# Editing a nanobody against a DUF559 protein

The target is a DUF559 domain-containing protein from Chloroflexota.

Target sequence: MKDLFRTDDPFERLWNALREHRLRPLKNRLAGDYPVDITLRARGGYLGIRCIEDEAACESPAALLPERWQLLQLPVERIRHDLNGCLRQIGAALVELGGSVLGLPTAET

Starting nanobody, numbered sequentially along the chain: DVQLQASGGGSVQAGGSLRLSCVASQNIFDAYALGWYRQVPGSQRERVALIFSSYTSYAGSVEGRFTISRDNAKNSIYLQMNNLKPEDSAVYYCRAQGIRQYWGQGTQVTVSS

Every structure and effect described here comes from a computer prediction of the interface, with nothing measured in the lab.

## The CDR1 and CDR2 aromatics

If Tyr32→Trp and Ser54→Asn were made in the nanobody, would they be worth keeping?

Result: No, predicted binding falls far below that of the parent, the best design so far. In CDR1, Tyr32 hydrogen-bonds to and packs against the target's Glu96, while Ser54 in CDR2 has no steady partner. The mutant has no reliable pose. Losing the tyrosine hydroxyl is a plausible cause, though the edits cannot be separated.

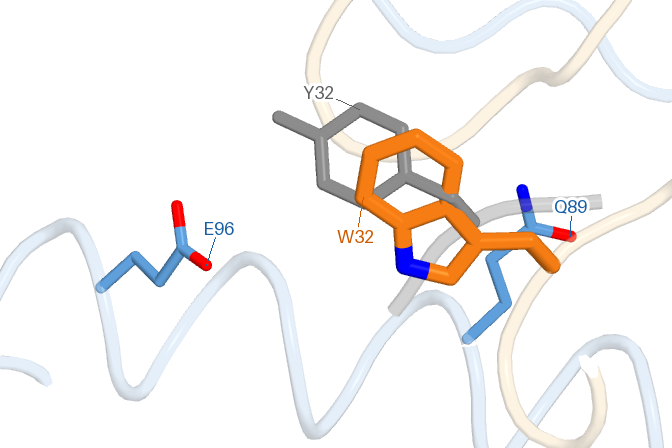
Tyr32→Trp near Gln89 and Glu96, with the old side chain gray, the new one orange and target residues blue. Dashes in these pictures mark polar contacts in a single prediction; the description keeps to bonds found in a majority of the models.

Would Ala33→Thr with Tyr55→Trp be a step backward?

Result: No, the prediction is more like standing still, so the parent stays. In CDR1, Ala33 only grazes the target's Arg78 and Gln89, whereas threonine hydrogen-bonds to both. In CDR2, Trp55 packs against the target's Arg78 and Asp82 just as tyrosine does. The new hydrogen bonds bring no evident gain.

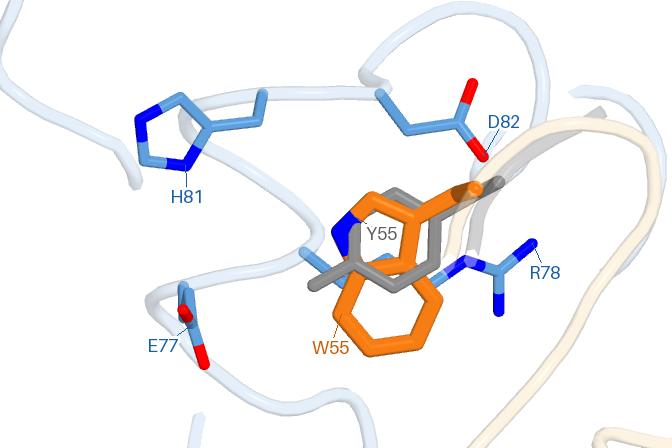
Tyr55→Trp beside target residues Glu77, Arg78, His81 and Asp82.

Is Phe52→Ser with Tyr55→Val positive, negative or null for affinity?

Result: Strongly negative, by prediction. Phe52 in CDR2 lies against the target's Arg78, Gly85 and Gln89, and Tyr55 also leans on Arg78. With both rings gone, the nanobody cannot be placed with confidence. Serine and valine are probably too small to cover this helical surface.

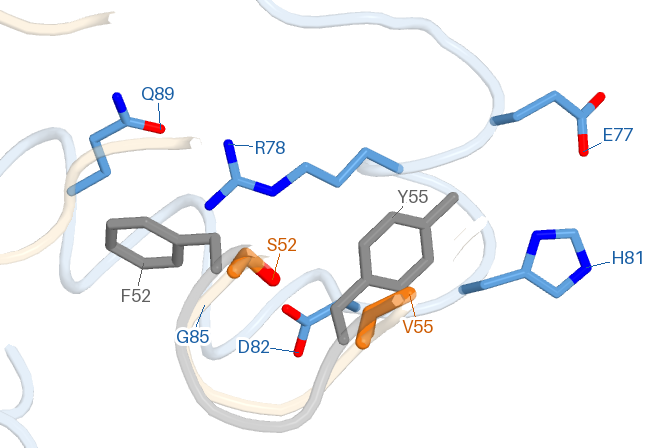
Phe52→Ser and Tyr55→Val overlaid on the parent's pose, near target Arg78, Asp82, Gly85 and Gln89.

Does Ala31→Thr with Phe52→Tyr improve binding?

Result: No, the model sees a large regression. Ala31 in CDR1 hydrogen-bonds through its backbone to the target's Gln89, which Phe52 also touches. No dependable complex emerges. A branched threonine might disturb the loop, or the added ring hydroxyl might fit poorly here.

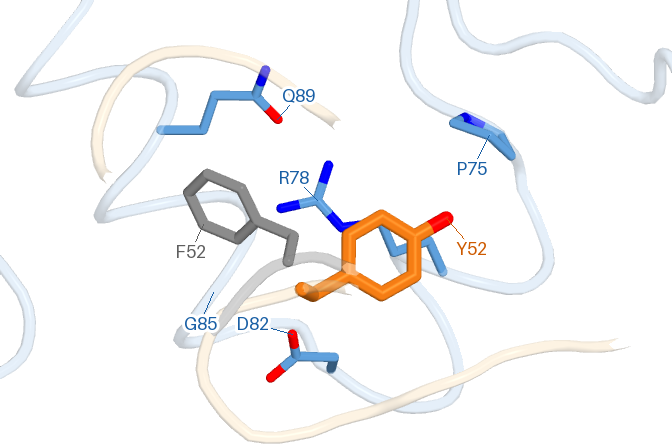
Phe52→Tyr overlaid on the parent's pose, near target Arg78, Gly85 and Gln89.

## The CDR3 loop and its neighbors

Would Tyr55→Lys and Ile99→Ala be worth adopting?

Result: No, predicted binding declines steeply. Ile99 in CDR3 packs against the target's Gln70, Glu96 and Leu97, and alanine would leave much of that space empty. Lysine trades the ring at 55 for a positive charge beside the target's Arg78. Either could explain why the mutant finds no clear position.

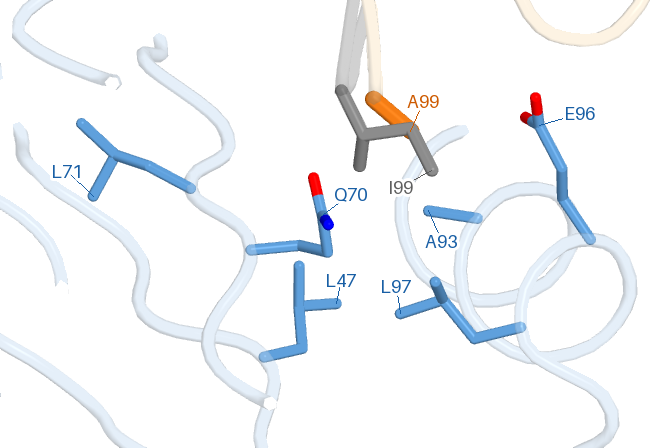
Ile99→Ala overlaid on the parent's pose, near target Gln70, Glu96 and Leu97.

Would Ile99→Trp with Gln101→Leu set the binder back?

Result: Yes, modelled binding worsens greatly, and the pose becomes uncertain. Tryptophan may be too bulky for the space Ile99 occupies. Further along CDR3, leucine removes the polar group of Gln101, which rests against the target's Ser60.

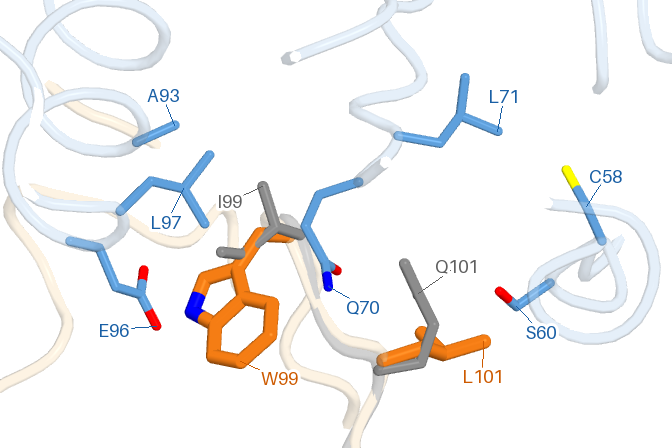
Ile99→Trp and Gln101→Leu overlaid on the parent's pose, near target Ser60, Gln70, Glu96 and Leu97.

How does Tyr32→Trp with Phe52→Met rate for affinity?

Result: Very negative, the model suggests, with no trustworthy arrangement of the two proteins. Tryptophan again removes the hydroxyl that suits the target's Glu96. Methionine keeps position 52 hydrophobic, but a flexible chain may be a poor substitute for a flat ring over the target's Gly85.

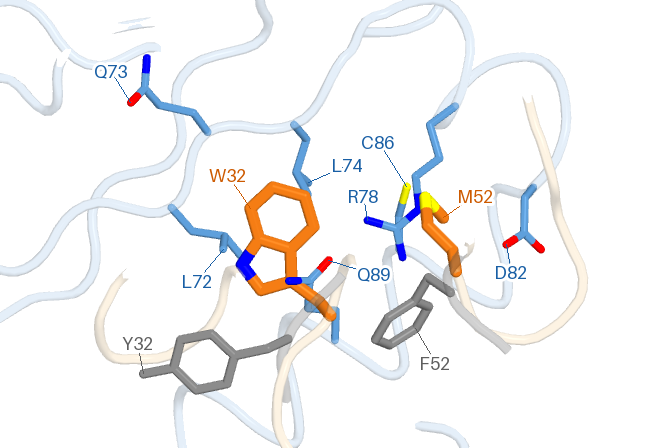
Phe52→Met and Tyr32→Trp overlaid on the parent's pose, near target Arg78, Asp82 and Gln89.

Is Tyr32→His with Ile99→Leu an improvement?

Result: No, it is a major predicted regression. Both original residues touch the target's Glu96, and the mutant has no convincing pose. Histidine is shorter than tyrosine, and leucine branches differently from isoleucine. That such modest changes cost so much suggests that exact shape matters at one or both positions.

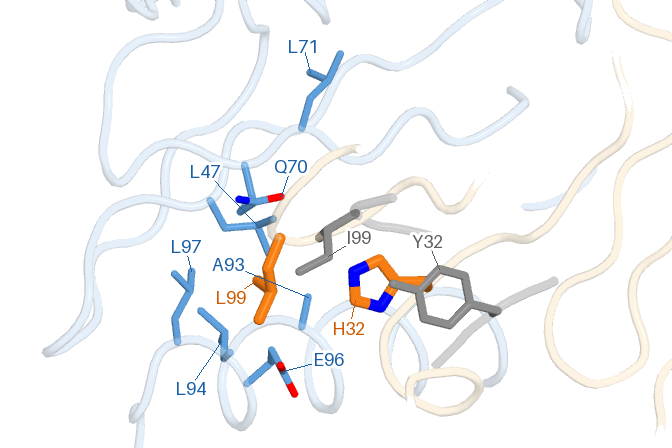
Ile99→Leu and Tyr32→His near target Gln70, Ala93, Glu96 and Leu97.

Would Tyr32→Lys and Gly98→Arg be worth keeping?

Result: No, expected binding drops sharply. Lysine could in principle pair with the target's Glu96, yet no reliable complex forms in the model. Gly98 in CDR3 brushes the target's Leu71, Leu72 and Gln89, where there may be no room for arginine.

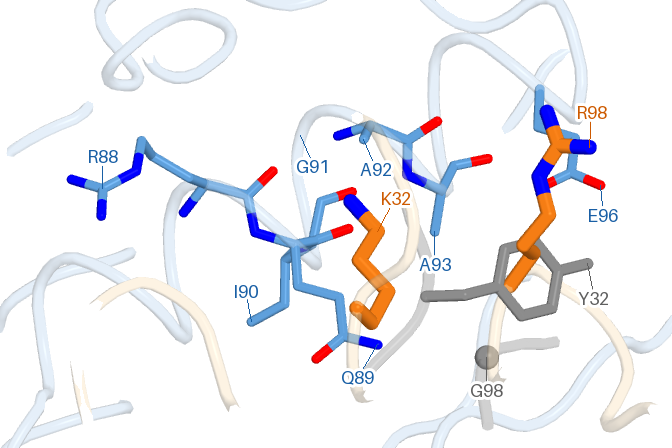
Tyr32→Lys and Gly98→Arg overlaid on the parent's pose, near target Gln89, Ala92, Ala93 and Glu96.

## The CDR1 edge and the face of CDR2

Would Asp30→Asn with Tyr32→Leu be a step backward?

Result: Yes, a long one in the prediction, leaving the binder's position unresolved. Asp30 in CDR1 packs against the target's Ala107, and asparagine keeps its shape without the charge. Leucine cannot hydrogen-bond to the target's Glu96 with its side chain, making it the likelier cause.

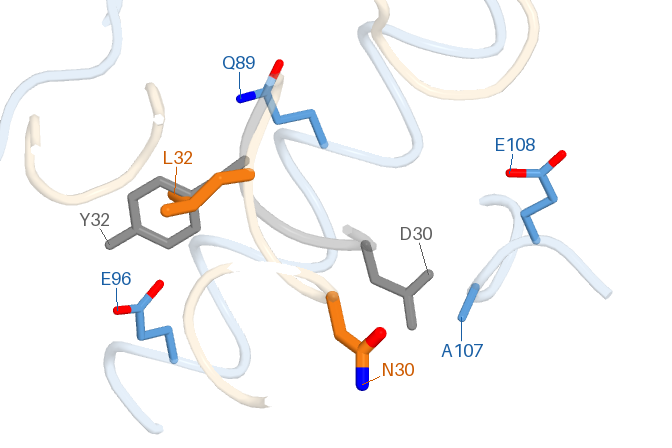
Tyr32→Leu and Asp30→Asn overlaid on the parent's pose, near target Gln89, Glu96, Ala107 and Glu108.

Is Tyr55→Ala with Gln101→Asn positive, negative or null?

Result: Heavily negative for predicted affinity. Alanine strips away the ring that meets the target's Arg78 and Asp82, while asparagine shortens the side chain that reaches the target's Ser60. Thinning both contacts may be why no firm pose remains.

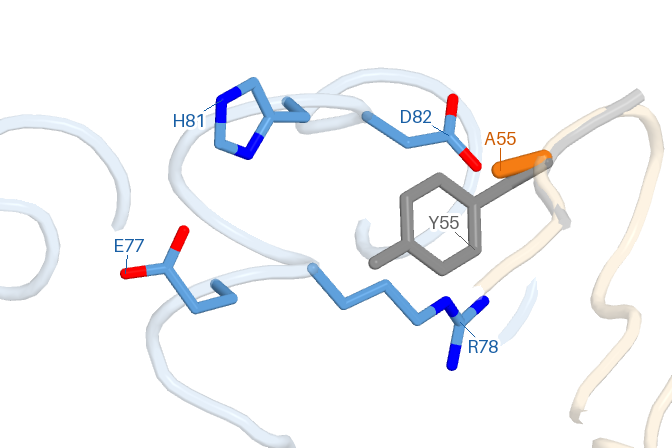
Tyr55→Ala overlaid on the parent's pose, near target Glu77, Arg78, His81 and Asp82.

Does Phe52→Tyr with Tyr55→Trp make a better binder?

Result: Yes, a predicted improvement, and this mutant becomes the parent. Tyr52 keeps the packing on the target's Arg78, Gly85 and Gln89 and adds a hydrogen bond to the Gln89 backbone. Trp55 still covers the target's Arg78 and Asp82. The gain comes even though the binder's framework Arg47 loses its salt bridge to the target's Glu55.

Neither edit has been tried alone, so the credit stays with the pair. Tyr52 evidently can fit, which suggests that its earlier setback came from Ala31→Thr or from that combination.

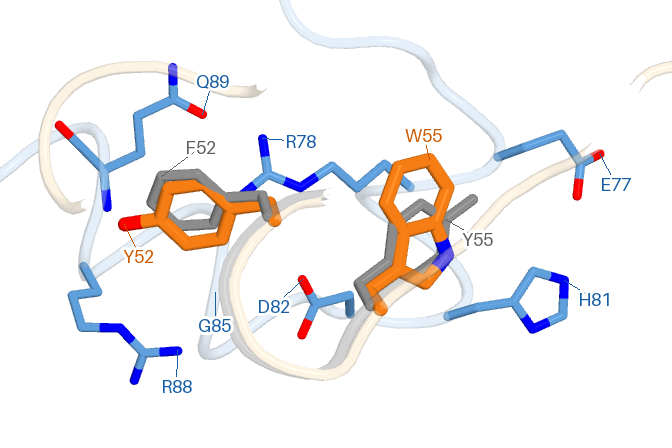
Phe52→Tyr and Tyr55→Trp near target Arg78, Asp82, Gly85 and Gln89.

Would Tyr32→Ile and Tyr52→Asn be worth adopting?

Result: No, computed binding falls far below the new parent's, and no pose is convincing. Isoleucine offers the target's Glu96 no polar partner. Asparagine can form hydrogen bonds, but probably lacks the reach and surface that Tyr52 brings to the target's Gly85 and Gln89.

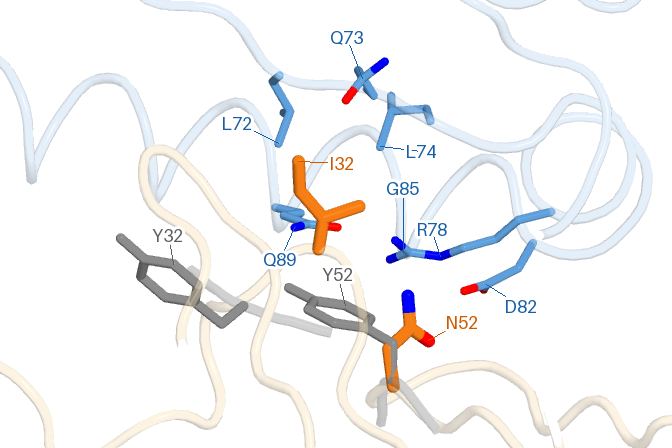
Tyr52→Asn and Tyr32→Ile overlaid on the parent's pose, near target Arg78, Gly85 and Gln89.

Would Tyr52→Ser with Gly98→Pro cost the binder ground?

Result: Yes, predicted binding is much worse, with no settled placement. Serine keeps a hydroxyl but discards the ring that holds it near the backbone of the target's Gln89. Proline replaces the most flexible residue with the most constrained and may distort CDR3.

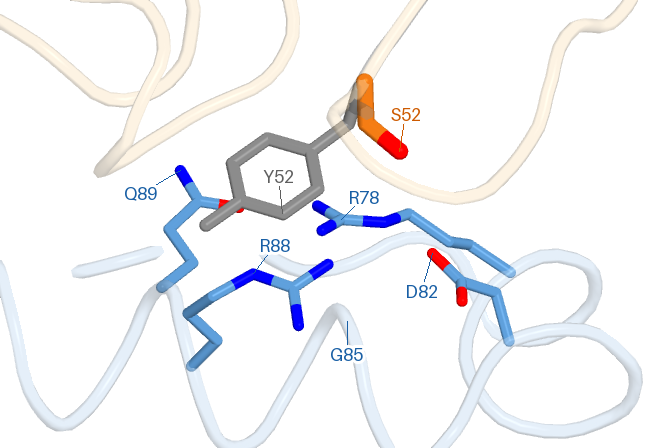
Tyr52→Ser overlaid on the parent's pose, near target Arg78, Gly85 and Gln89.

## Around the target's Glu55–Pro61 loop

How does Asp30→Val with Gln101→Tyr rate for affinity?

Result: Positive, the model predicts, and both edits carry forward. Where Gln101 touches only the target's Ser60, tyrosine lies along Cys58, Glu59 and Ser60 and hydrogen-bonds to Gln73 on a target strand. Val30, like the aspartate in this parent, makes only glancing contacts, including the target's Arg88, Gln89 and Ala92.

Elsewhere, the binder's Arg70 gains a salt bridge to the target's Glu108, and the binder's Gln97 hydrogen-bonds to the backbone of the target's Gln73. The contacts point toward Tyr101, although Val30 may contribute.

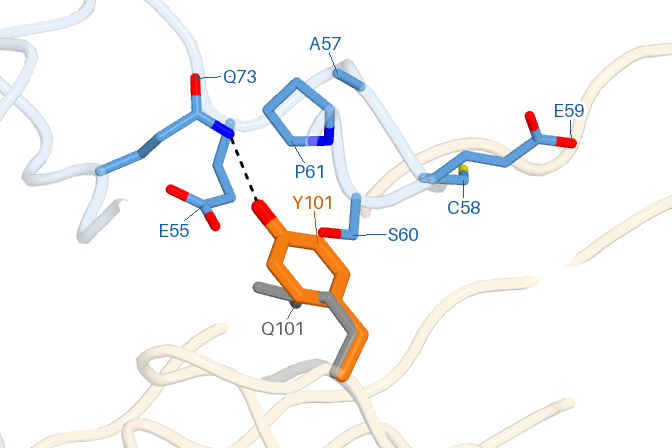
Gln101→Tyr beside target Cys58, Glu59, Ser60 and Gln73.

Is Ala33→Thr with Leu50→Ser an improvement?

Result: Yes, predicted binding improves, making this the new parent. Thr33 turns a faint contact with the target's Gln89 into a hydrogen bond. In CDR2, Leu50 packs against the target's Glu55, while serine hydrogen-bonds to it, plausibly a better match for a carboxylate.

The binder's Trp55 also picks up the target's His81. Its Gln97 gains packing on the target's Ala56 but loses a backbone hydrogen bond to Gln89. Thr33 appeared earlier in a neutral pair, so the gain may depend on Ser50 or on the changed parent.

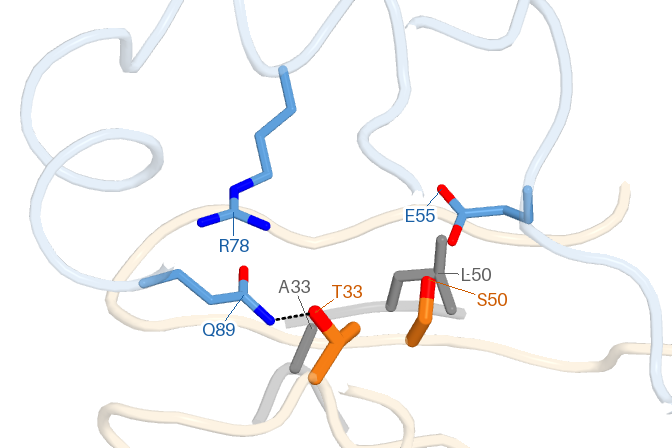
Ala33→Thr and Leu50→Ser near target Glu55, Arg78 and Gln89.

Would Ser50→Tyr and Trp55→Glu be worth keeping?

Result: No, modelled binding declines severely. Tyr50 packs against the target's Glu55 and Pro75 but gives up serine's hydrogen bond. Tryptophan spans the target's Glu77, Arg78 and His81, whereas glutamate retains only Arg78, with no salt bridge despite the opposite charges. The binder's Val30 and Gln97 also lose their packing on the target's Ala92 and Ala56, respectively. Broad coverage seems more useful than charge at binder position 55.

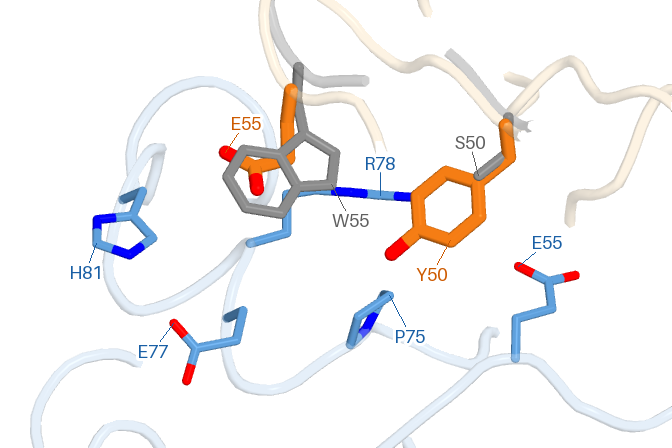
Trp55→Glu and Ser50→Tyr near target Glu55, Pro75, Glu77, Arg78 and His81.

Would Arg95→Tyr with Tyr101→Asn be a step backward?

Result: Yes, expected binding worsens. Arg95 in CDR3 hydrogen-bonds to the backbone of the target's Ala57, while tyrosine finds no steady contact. Asn101 merely skims the target's Ser60, giving up the packing from Cys58 to Pro61 and the hydrogen bond to Gln73.

The binder's Thr33, Tyr37 and Gln97 lose contacts too, and the return of its Arg47 salt bridge to the target's Glu55 does not compensate. Both edits probably loosen the hold on this loop.

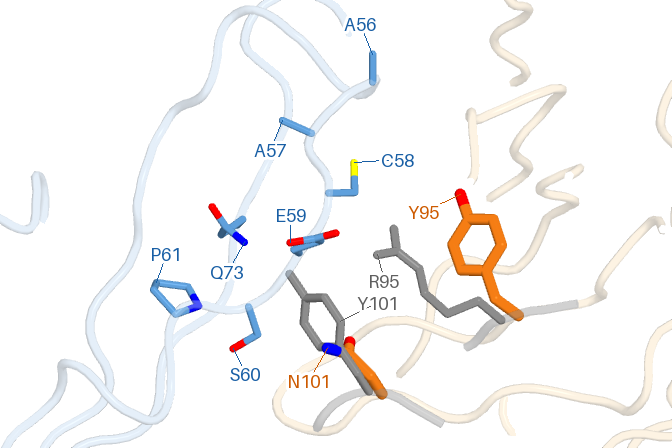
Tyr101→Asn and Arg95→Tyr near target Ala57, Cys58, Ser60, Pro61 and Gln73.

## The Gln89 and Glu96 patch

Is Tyr32→Asn with Gly98→Gln positive, negative or null?

Result: Sharply negative in the prediction, with no dependable pose. Asparagine is polar but may be too short to reproduce tyrosine's hydrogen bond and packing with the target's Glu96. Glutamine adds bulk near the target's Leu72 and Gln89, where glycine may be needed for a close fit.

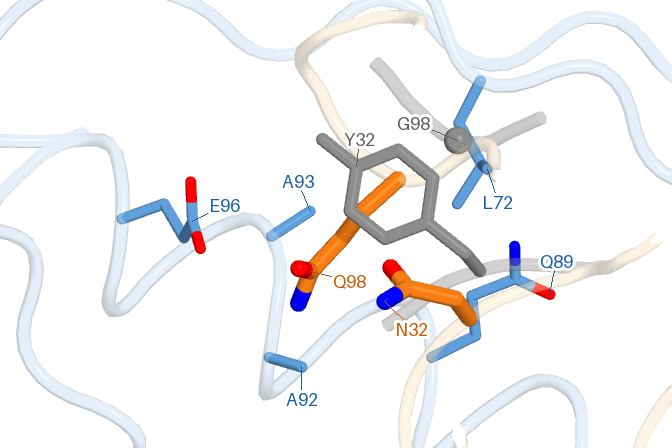
Gly98→Gln and Tyr32→Asn near target Leu72, Gln89, Ala93 and Glu96.

## What this target wants

The best design carries Asp30→Val, Ala33→Thr, Leu50→Ser, Phe52→Tyr, Tyr55→Trp and Gln101→Tyr. Its predicted binding is far better than the starting nanobody's, and its interface is modelled with confidence.

Final sequence: DVQLQASGGGSVQAGGSLRLSCVASQNIFVAYTLGWYRQVPGSQRERVASIYSSWTSYAGSVEGRFTISRDNAKNSIYLQMNNLKPEDSAVYYCRAQGIRYYWGQGTQVTVSS

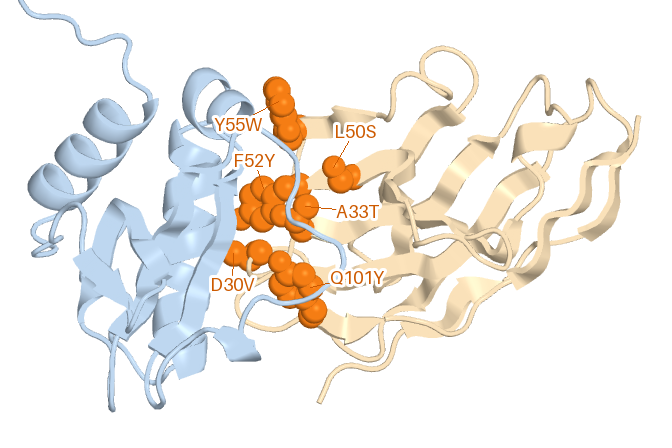
The final complex, with the target pale blue, the binder pale orange and side chains that differ from the start shown as orange spheres.

Because every mutant pairs two edits, preferences at single positions are inferences. The predictions favor broad aromatic side chains on the target's helical face. Binder Tyr52 covers Arg78, Gly85 and Gln89 and hydrogen-bonds to the target backbone, while Trp55 spreads across Glu77, Arg78 and His81. Every mutant lacking a ring at either position fares much worse.

Around the target's Glu96, the predictions favor keeping binder Tyr32 for its ring and hydroxyl, Ile99 for its branched shape and Arg100 for its salt bridge. They also favor leaving Gly98 and Ala31 small, with Thr33 hydrogen-bonding to the target's Gln89.

Along the target's Glu55–Pro61 loop, the favored set is a small polar Ser50 facing Glu55, a long Arg95 reaching the Ala57 backbone, and a Tyr101 that lies along the loop and hydrogen-bonds to Gln73.

The predictions argue against replacing Tyr32, Gly98 or Ile99, shrinking the rings at 52, 55 and 101, or trading an aromatic contact for a charge that merely looks complementary.